# Mutations in a nanobody designed against GrpE

The target is the nucleotide exchange factor GrpE from Mycoplasmopsis, possibly a single domain of it.

Target sequence: MGFNIVSKQFENLLEENGVQLIRPELNTEFNPEFQEAIDFKEDSESHNKVLKVVRLGFSLNGRVVVPASVILSKKISN

Starting nanobody, numbered sequentially along the chain: DVQLVESGGGLVQPGGSLRLSCAASESFVSRHSMAWYRQGPGEQRELVAVIFRLGGLSYADSVKGRFTISRDNAKNMVYLLMSNLRPEDTAVYYCNRFGGTPWGQGTQVTVSS

Predicted starting complex, target first:
């Protein structure tokens, strides 16, 4: 009994009903159309990149209903 | 649809202070990271300050140490306390969730001697 099998069945059911999950990739640019930044962390290398996905989002029939919640990098400037 | 109403702008002398207010629909402020933006004459709209949902604060370099963003979740209000105002702070100020659209009417701040 594998967790991945149950998760895929659930995701397939969501897609069959017009629901698509929003799964930001780490270290990509913040995209406020699909994401909401809920906090930031200082980082020596990057700025405004997705450091952590706290909650997945979803869209229904092509319209974002809940944006993904992310934590963004904020480069230490001084 | 959410409604955001900015207020508290006005004419002020250099060195003066103003507090801007942003009233939002019920629960909107507690559910989102909130931001103030501004747009000066002939300029693009710029981010001024952010209060993140989890409490982090971020400010544009041009306003650090002079402006303070805050919120009152119970009243669905966001505030921008502006002190030591300069002529270059003259702009229409807008409130929204961080990264959000569309924009409201804004509130005009004019700093002139």

All structures and binding outcomes described here are computational predictions, and none has been measured experimentally.

## The CDR2 loop

With F52P+R53K, two adjacent mutations in CDR2, the binder may well bind the target less avidly than the starting design. Neither sequence is placed on the target with confidence, so there are no reliable contacts to explain the difference. The starting design remains the running best.

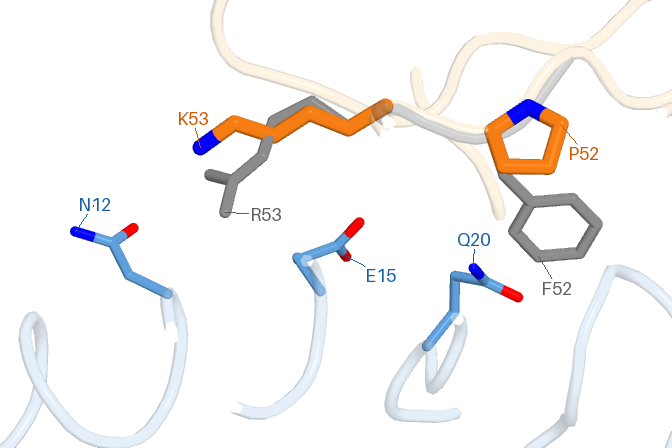
F52P+R53K near target Asn12, Glu15 and Gln20, with the old binder laid onto the new pose; in the close-ups, old side chains are gray, new ones orange and target residues blue. Only one of the repeated predictions is pictured each time, with dashes for its possible hydrogen bonds; the text follows the consensus of the predictions, so the two can differ.

R53I alone appears highly beneficial to predicted binding. The model now settles on a pose, in which the binder's Ile53 lies against target Glu36 and Ile38 and forms a backbone-to-backbone hydrogen bond with Ile38. Arginine has the same backbone groups, so the advantage presumably comes from a compact, hydrophobic side chain that fits beside Ile38 and lets the two chains approach. This candidate becomes the running best.

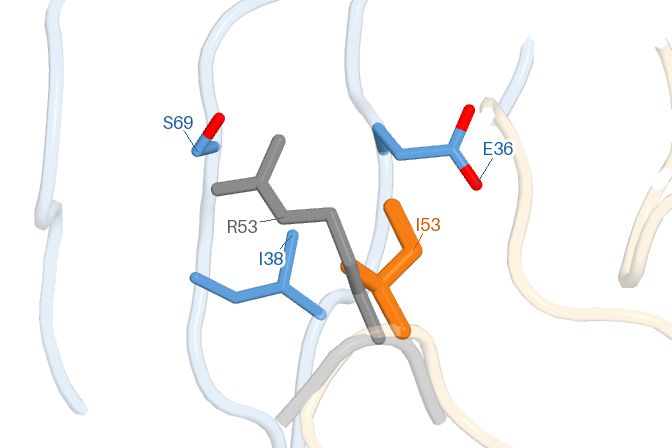
R53I with target Glu36, Ile38 and Ser69.

The computed verdict on S58D, further along CDR2, is essentially unchanged binding. The binder's Ser58 hydrogen-bonds to target Lys74, whereas Asp58 rests against that lysine and forms a salt bridge. The charge pair may gain little over the bond it replaces because both charges must give up some contact with water. The mutation is not kept.

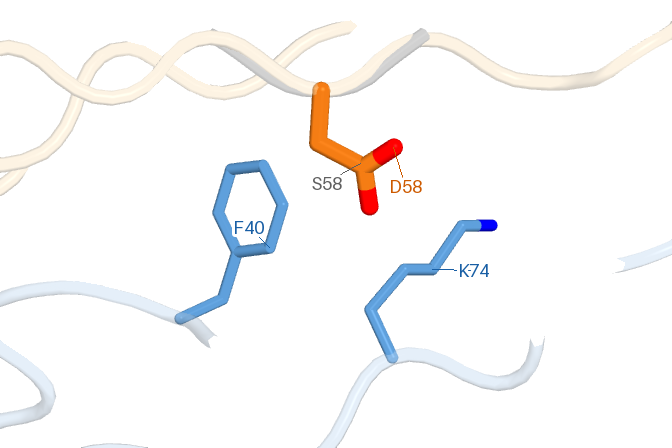
S58D with target Phe40 and Lys74.

Once F52D is introduced, the nanobody is predicted to become a much weaker binder. Its Phe52 normally covers target Ala37, Ile38, Asp39 and Phe40, and with aspartate there the pose becomes uncertain. Removing the ring and placing a negative charge near Asp39 could both contribute. Phe52 stays.

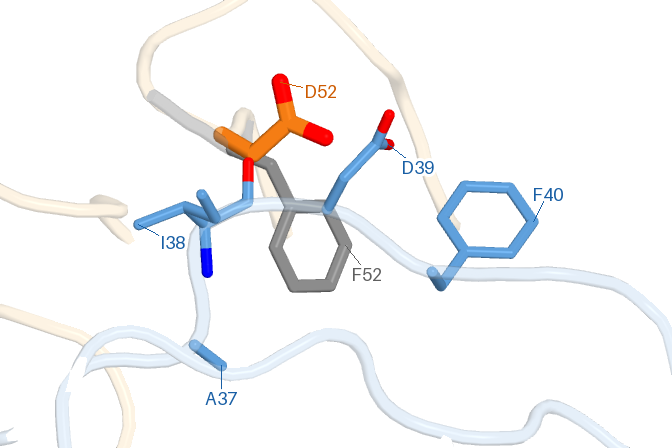
F52D laid onto the earlier design's pose, with target Ala37, Ile38, Asp39 and Phe40.

## CDR1, CDR3 and the flanks of CDR2

The paired CDR1 and CDR3 mutations H32T+F98Y in the binder weaken modelled binding to the target. His32 both leans on target Glu36 and hydrogen-bonds to it, while the shorter Thr32 only grazes it. In CDR3, Tyr98 keeps the phenylalanine's contacts with target Phe30 and Ala37 and adds a hydrogen bond to Asn48. The lost hold on Glu36 is a plausible cause, but the two effects cannot be separated, and neither mutation is retained.

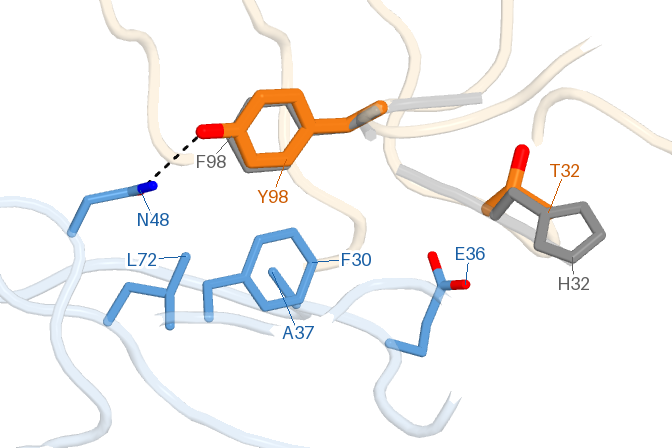
H32T+F98Y with target Phe30, Glu36, Ala37, Asn48 and Leu72.

G56S+S58Y, both in CDR2, likely makes the nanobody a far tighter binder than the running best. Gly56 only brushes target Asp39 and Phe40, whereas Ser56 hydrogen-bonds to the first and sits against the second. Tyr58 exchanges the serine's hydrogen bond to target Lys74 for close contact with both Phe40 and Lys74, a natural setting for a ring given the lysine's long hydrocarbon stem. Elsewhere, the binder's Phe98 now reaches target Leu72. Either mutation could account for the gain, and both pass into the new running best.

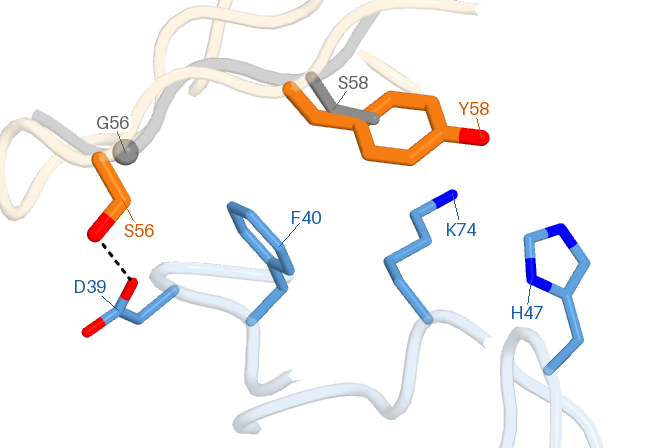
G56S+S58Y with target Asp39, Phe40, His47 and Lys74.

With F52Y, the binder may well bind the target far less avidly. Tyrosine adds only a hydroxyl to the ring that spans target Ala37 to Phe40, yet the model can no longer dock the nanobody reliably. The site may lack either room for that group or a hydrogen-bonding partner for it. The running best is unchanged.

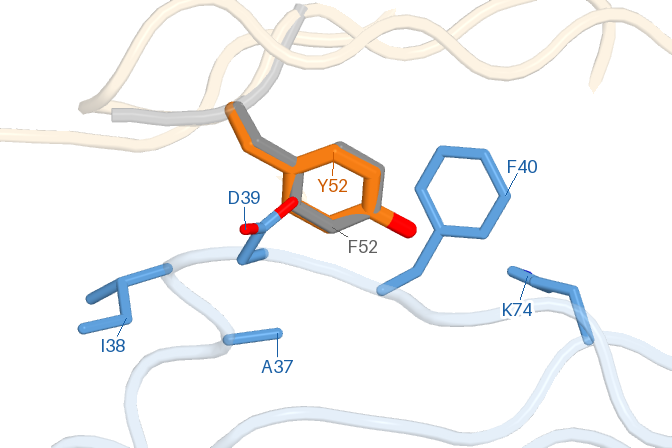
F52Y laid onto the earlier design's pose, with target Ala37, Ile38, Asp39, Phe40 and Lys74.

F98M+G99R, in CDR3, appears severely detrimental to predicted binding. The binder's Phe98 fits against target Phe30, Ala37 and Leu72, with Gly99 just skimming Pro32, but the candidate has no dependable pose. Flexible methionine may fill the ring's place poorly, or arginine may crowd a turn that suits glycine. Both mutations are dropped.

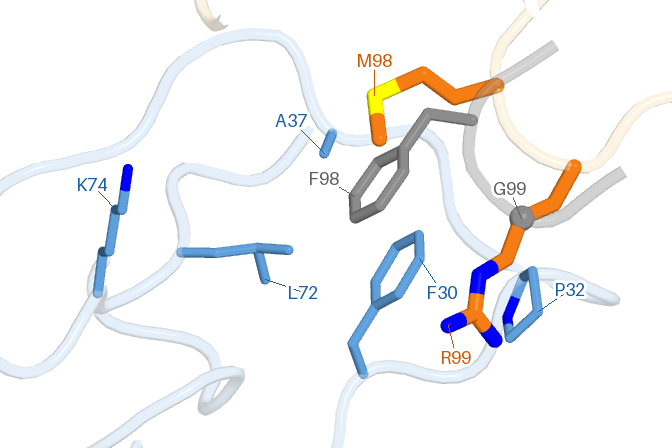
F98M+G99R with target Phe30, Pro32, Ala37, Leu72 and Lys74.

The computed verdict on L57A+Y58E, in CDR2, is greatly reduced binding. The binder gives up Leu57, which has only marginal contact with target Phe40, and the Tyr58 ring lying against Phe40 and Lys74, and its placement becomes unreliable. Since aspartate is tolerated at position 58 in an earlier background, negative charge alone is an unconvincing explanation. The loss of the ring, or of any support that Leu57 gives the loop, may matter more. The pair is not kept.

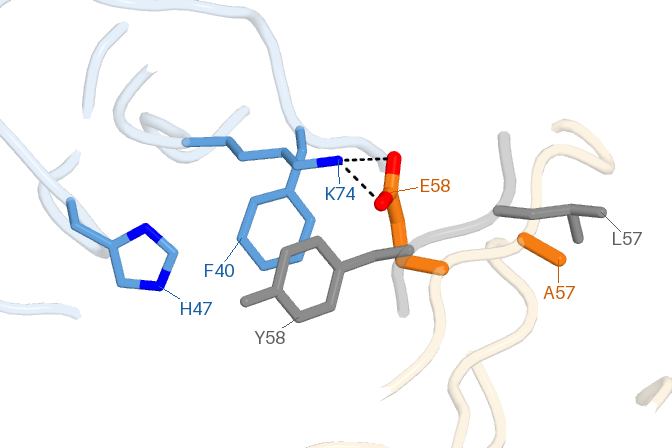
L57A+Y58E with target Phe40, His47 and Lys74.

Once F52Y+G99S is introduced, the nanobody is expected to become a much weaker binder. The model finds no convincing arrangement to replace the one with binder Phe52 over target Ala37 to Phe40 and Gly99 near target Pro32. F52Y has this effect on its own, so the candidate shows only that serine at position 99 does not rescue it. Neither mutation is carried forward.

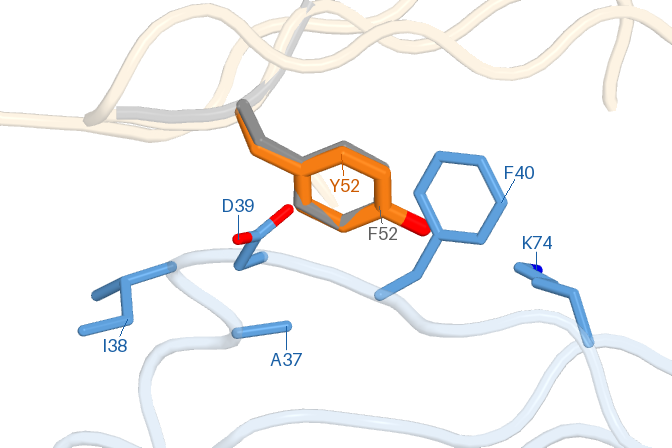
F52Y laid onto the earlier design's pose, with target Ala37, Ile38, Asp39, Phe40 and Lys74.

## The surface around target Ile38 and Phe40

The CDR2 mutation L54V in the binder sharply weakens modelled binding to the target. Leu54 forms a main-chain hydrogen bond with target Ile38 and nestles against Ile38 and Asp39, while Val54 keeps only the nonpolar contact with Ile38. The binder's Ile53 also loses target Glu36 and its Ser56 no longer rests on Phe40, although its Phe98 gains contact with Phe40. Valine is shorter and branches next to the backbone, which may shift the whole loop. Leu54 is retained.

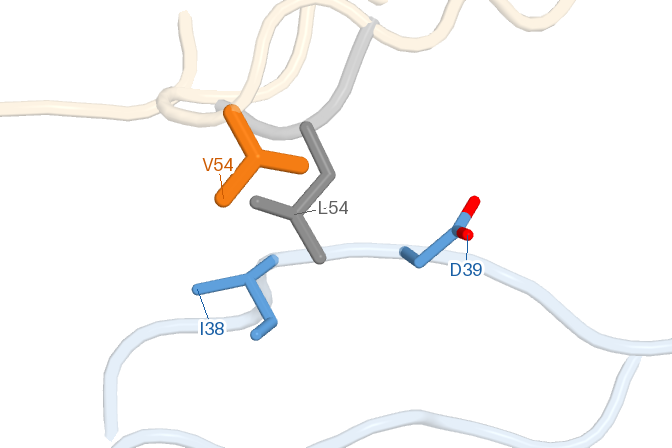
L54V with target Ile38 and Asp39.

M34T+Y58W likely makes the nanobody a tighter binder than the running best. Position 34, in CDR1, has no steady contact with the target as either methionine or threonine. Trp58 meets the same target residues as Tyr58, namely Phe40 and Lys74, and its larger ring may cover them more fully. An indirect effect of Thr34 on the nanobody's fold cannot be excluded. Both mutations enter the running best.

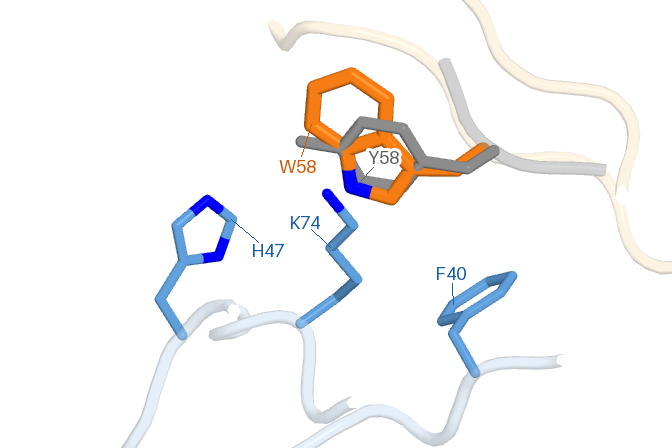
Y58W with target Phe40, His47 and Lys74.

## The surface from target Phe30 to Phe40

With S33A+R97G, in CDR1 and CDR3, the binder may well bind the target far less avidly. Its Ser33 hydrogen-bonds through its own backbone to target Glu36 and also bonds to the backbone of Ala37. Its Arg97 forms a salt bridge with Glu36 and hydrogen bonds to the backbone of target Pro32 and Gln35. Alanine and glycine have no polar side chains to sustain this network, which probably explains why no trustworthy pose remains, though the share of each is unknown. Both original residues stay.

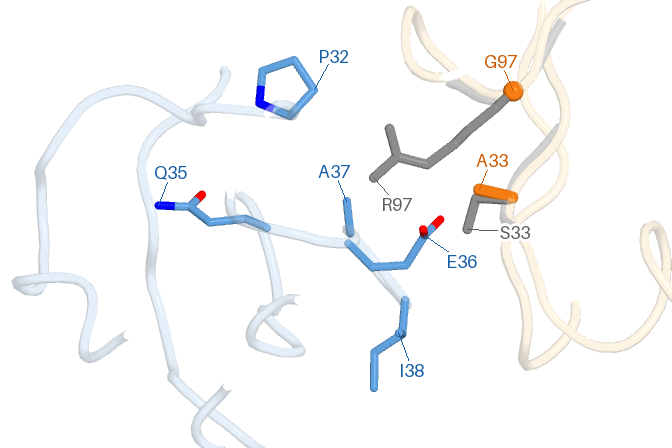
S33A+R97G laid onto the earlier design's pose, with target Pro32, Gln35, Glu36, Ala37 and Ile38.

F98V appears strongly detrimental to predicted binding. This single CDR3 mutation removes the ring that bridges target Phe30, Ala37 and Leu72, and it is enough to leave the pose in doubt. Valine is hydrophobic but probably too short to span this patch, consistent with a preference for an aromatic residue. Phe98 is kept.

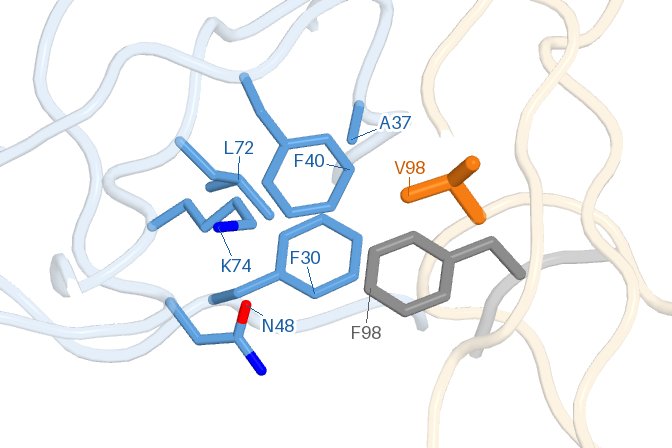
F98V with target Phe30, Ala37, Phe40, Asn48, Leu72 and Lys74.

The computed verdict on F52N+G99A is greatly reduced binding. The nanobody adopts a different pose, in which Asn52 leaves the stretch from target Ala37 to Phe40 to touch Phe30 and hydrogen-bond to Asn48. The binder's Ala99 lightly touches target Glu36 and Pro67, whereas Gly99 lies near Pro32. These new contacts apparently do not compensate for the original arrangement, and the running best stands.

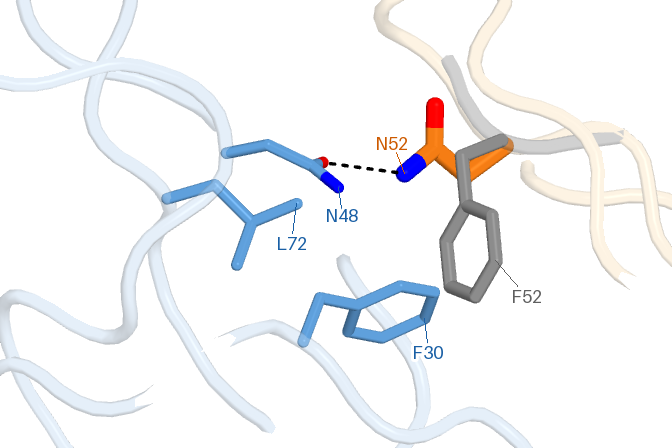
F52N with target Phe30, Asn48 and Leu72, the old binder laid onto the new pose.

Once F52I+W58Q is introduced, the nanobody is predicted to become a much weaker binder. The candidate removes both CDR2 rings that meet target Phe40, along with their contacts to Ala37, Ile38, Asp39 and Lys74, and it cannot be positioned with confidence. Isoleucine preserves hydrophobicity at position 52 but not the flat shape, while glutamine offers less nonpolar surface at 58. Either could be responsible, and both are set aside.

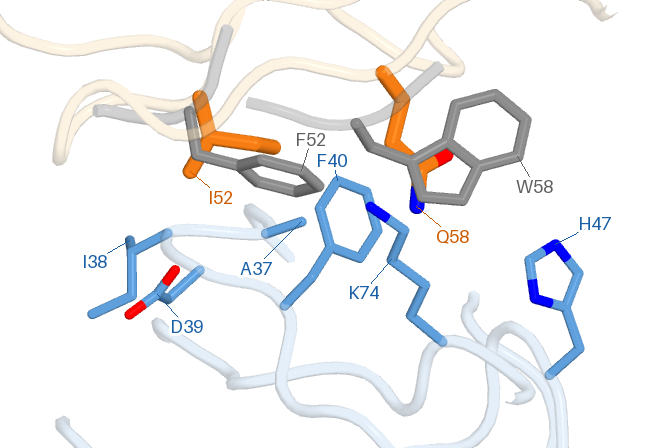
F52I+W58Q with target Ala37, Ile38, Asp39, Phe40, His47 and Lys74.

The CDR2 mutation I53W in the binder greatly weakens modelled binding to the target. Trp53 still touches target Ile38, but it loses the isoleucine's contact with Glu36 and the backbone hydrogen bond to Ile38. The bulky ring probably holds the two main chains apart. Taken with the result for arginine, this suggests that the site prefers a compact hydrophobic residue, and Ile53 stays.

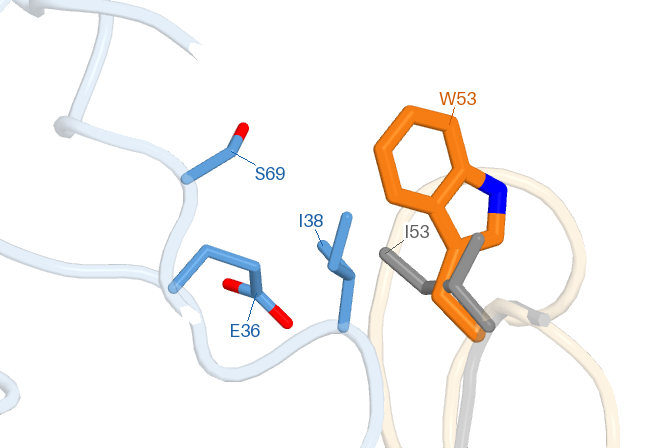
I53W with target Glu36, Ile38 and Ser69.

F52N on its own likely makes the nanobody a far looser binder than the running best. With the ring gone from target Ala37 to Phe40, no well-defined pose emerges, so asparagine does not need G99A to disrupt the interface. Because it is uncharged, the result also suggests that repulsion is not the whole explanation for F52D. The mutation is not kept.

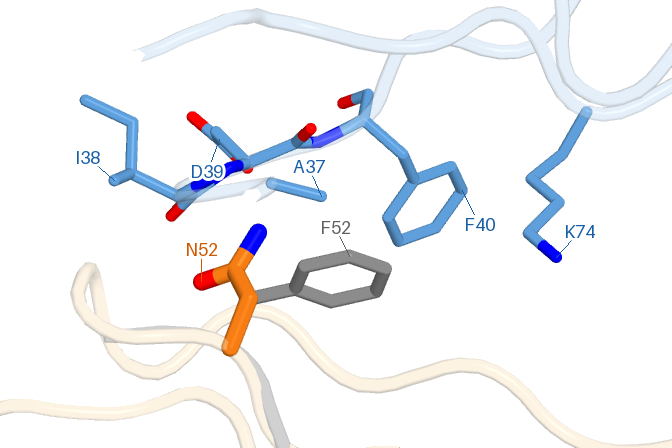
F52N laid onto the earlier design's pose, with target Ala37, Ile38, Asp39, Phe40 and Lys74.

## The interface as a whole

The best design overall differs from the start by M34T+R53I+G56S+S58W. It has a confidently modelled interface and is predicted to bind far better than the starting nanobody.

Final sequence: DVQLVESGGGLVQPGGSLRLSCAASESFVSRHSTAWYRQGPGEQRELVAVIFILGSLWYADSVKGRFTISRDNAKNMVYLLMSNLRPEDTAVYYCNRFGGTPWGQGTQVTVSS

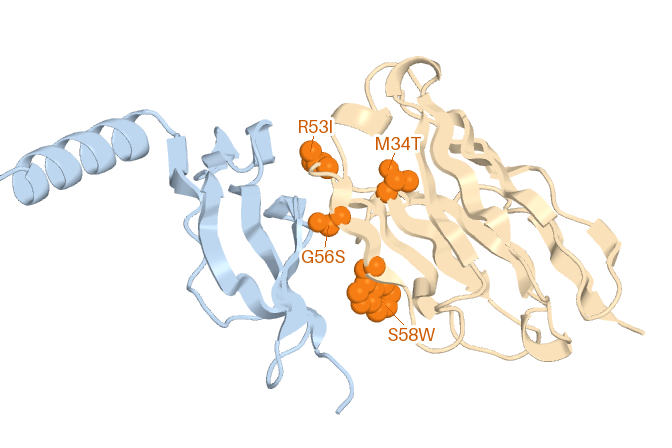
The whole final complex, with the target pale blue, the binder pale orange and the side chains that differ from the start as orange spheres.

The predictions favor a binder whose CDR2 closely follows the target from Glu36 to Phe40. Position 52 calls for phenylalanine, since every candidate that replaces it fares worse, even with tyrosine. Isoleucine at 53 and leucine at 54 provide nonpolar contact and backbone hydrogen bonds with target Ile38. Serine at 56, bonded to target Asp39, and a large aromatic residue at 58, against target Phe40 and Lys74, are favored in combination. The binder's framework residue Asp61 adds a hydrogen bond to target Ser77, though its importance is untested.

Around target Glu36, the models favor keeping the binder's polar His32, Ser33 and positively charged Arg97, although these are only ever mutated in pairs. The nonpolar patch of target Phe30, Ala37 and Leu72 is best served by phenylalanine at binder position 98. The predictions argue against long charged or bulky residues at 53, valine at 54 or 98, and giving up the ring at 52. They also give little reason to add a salt bridge or hydrogen bond at the expense of a close nonpolar fit.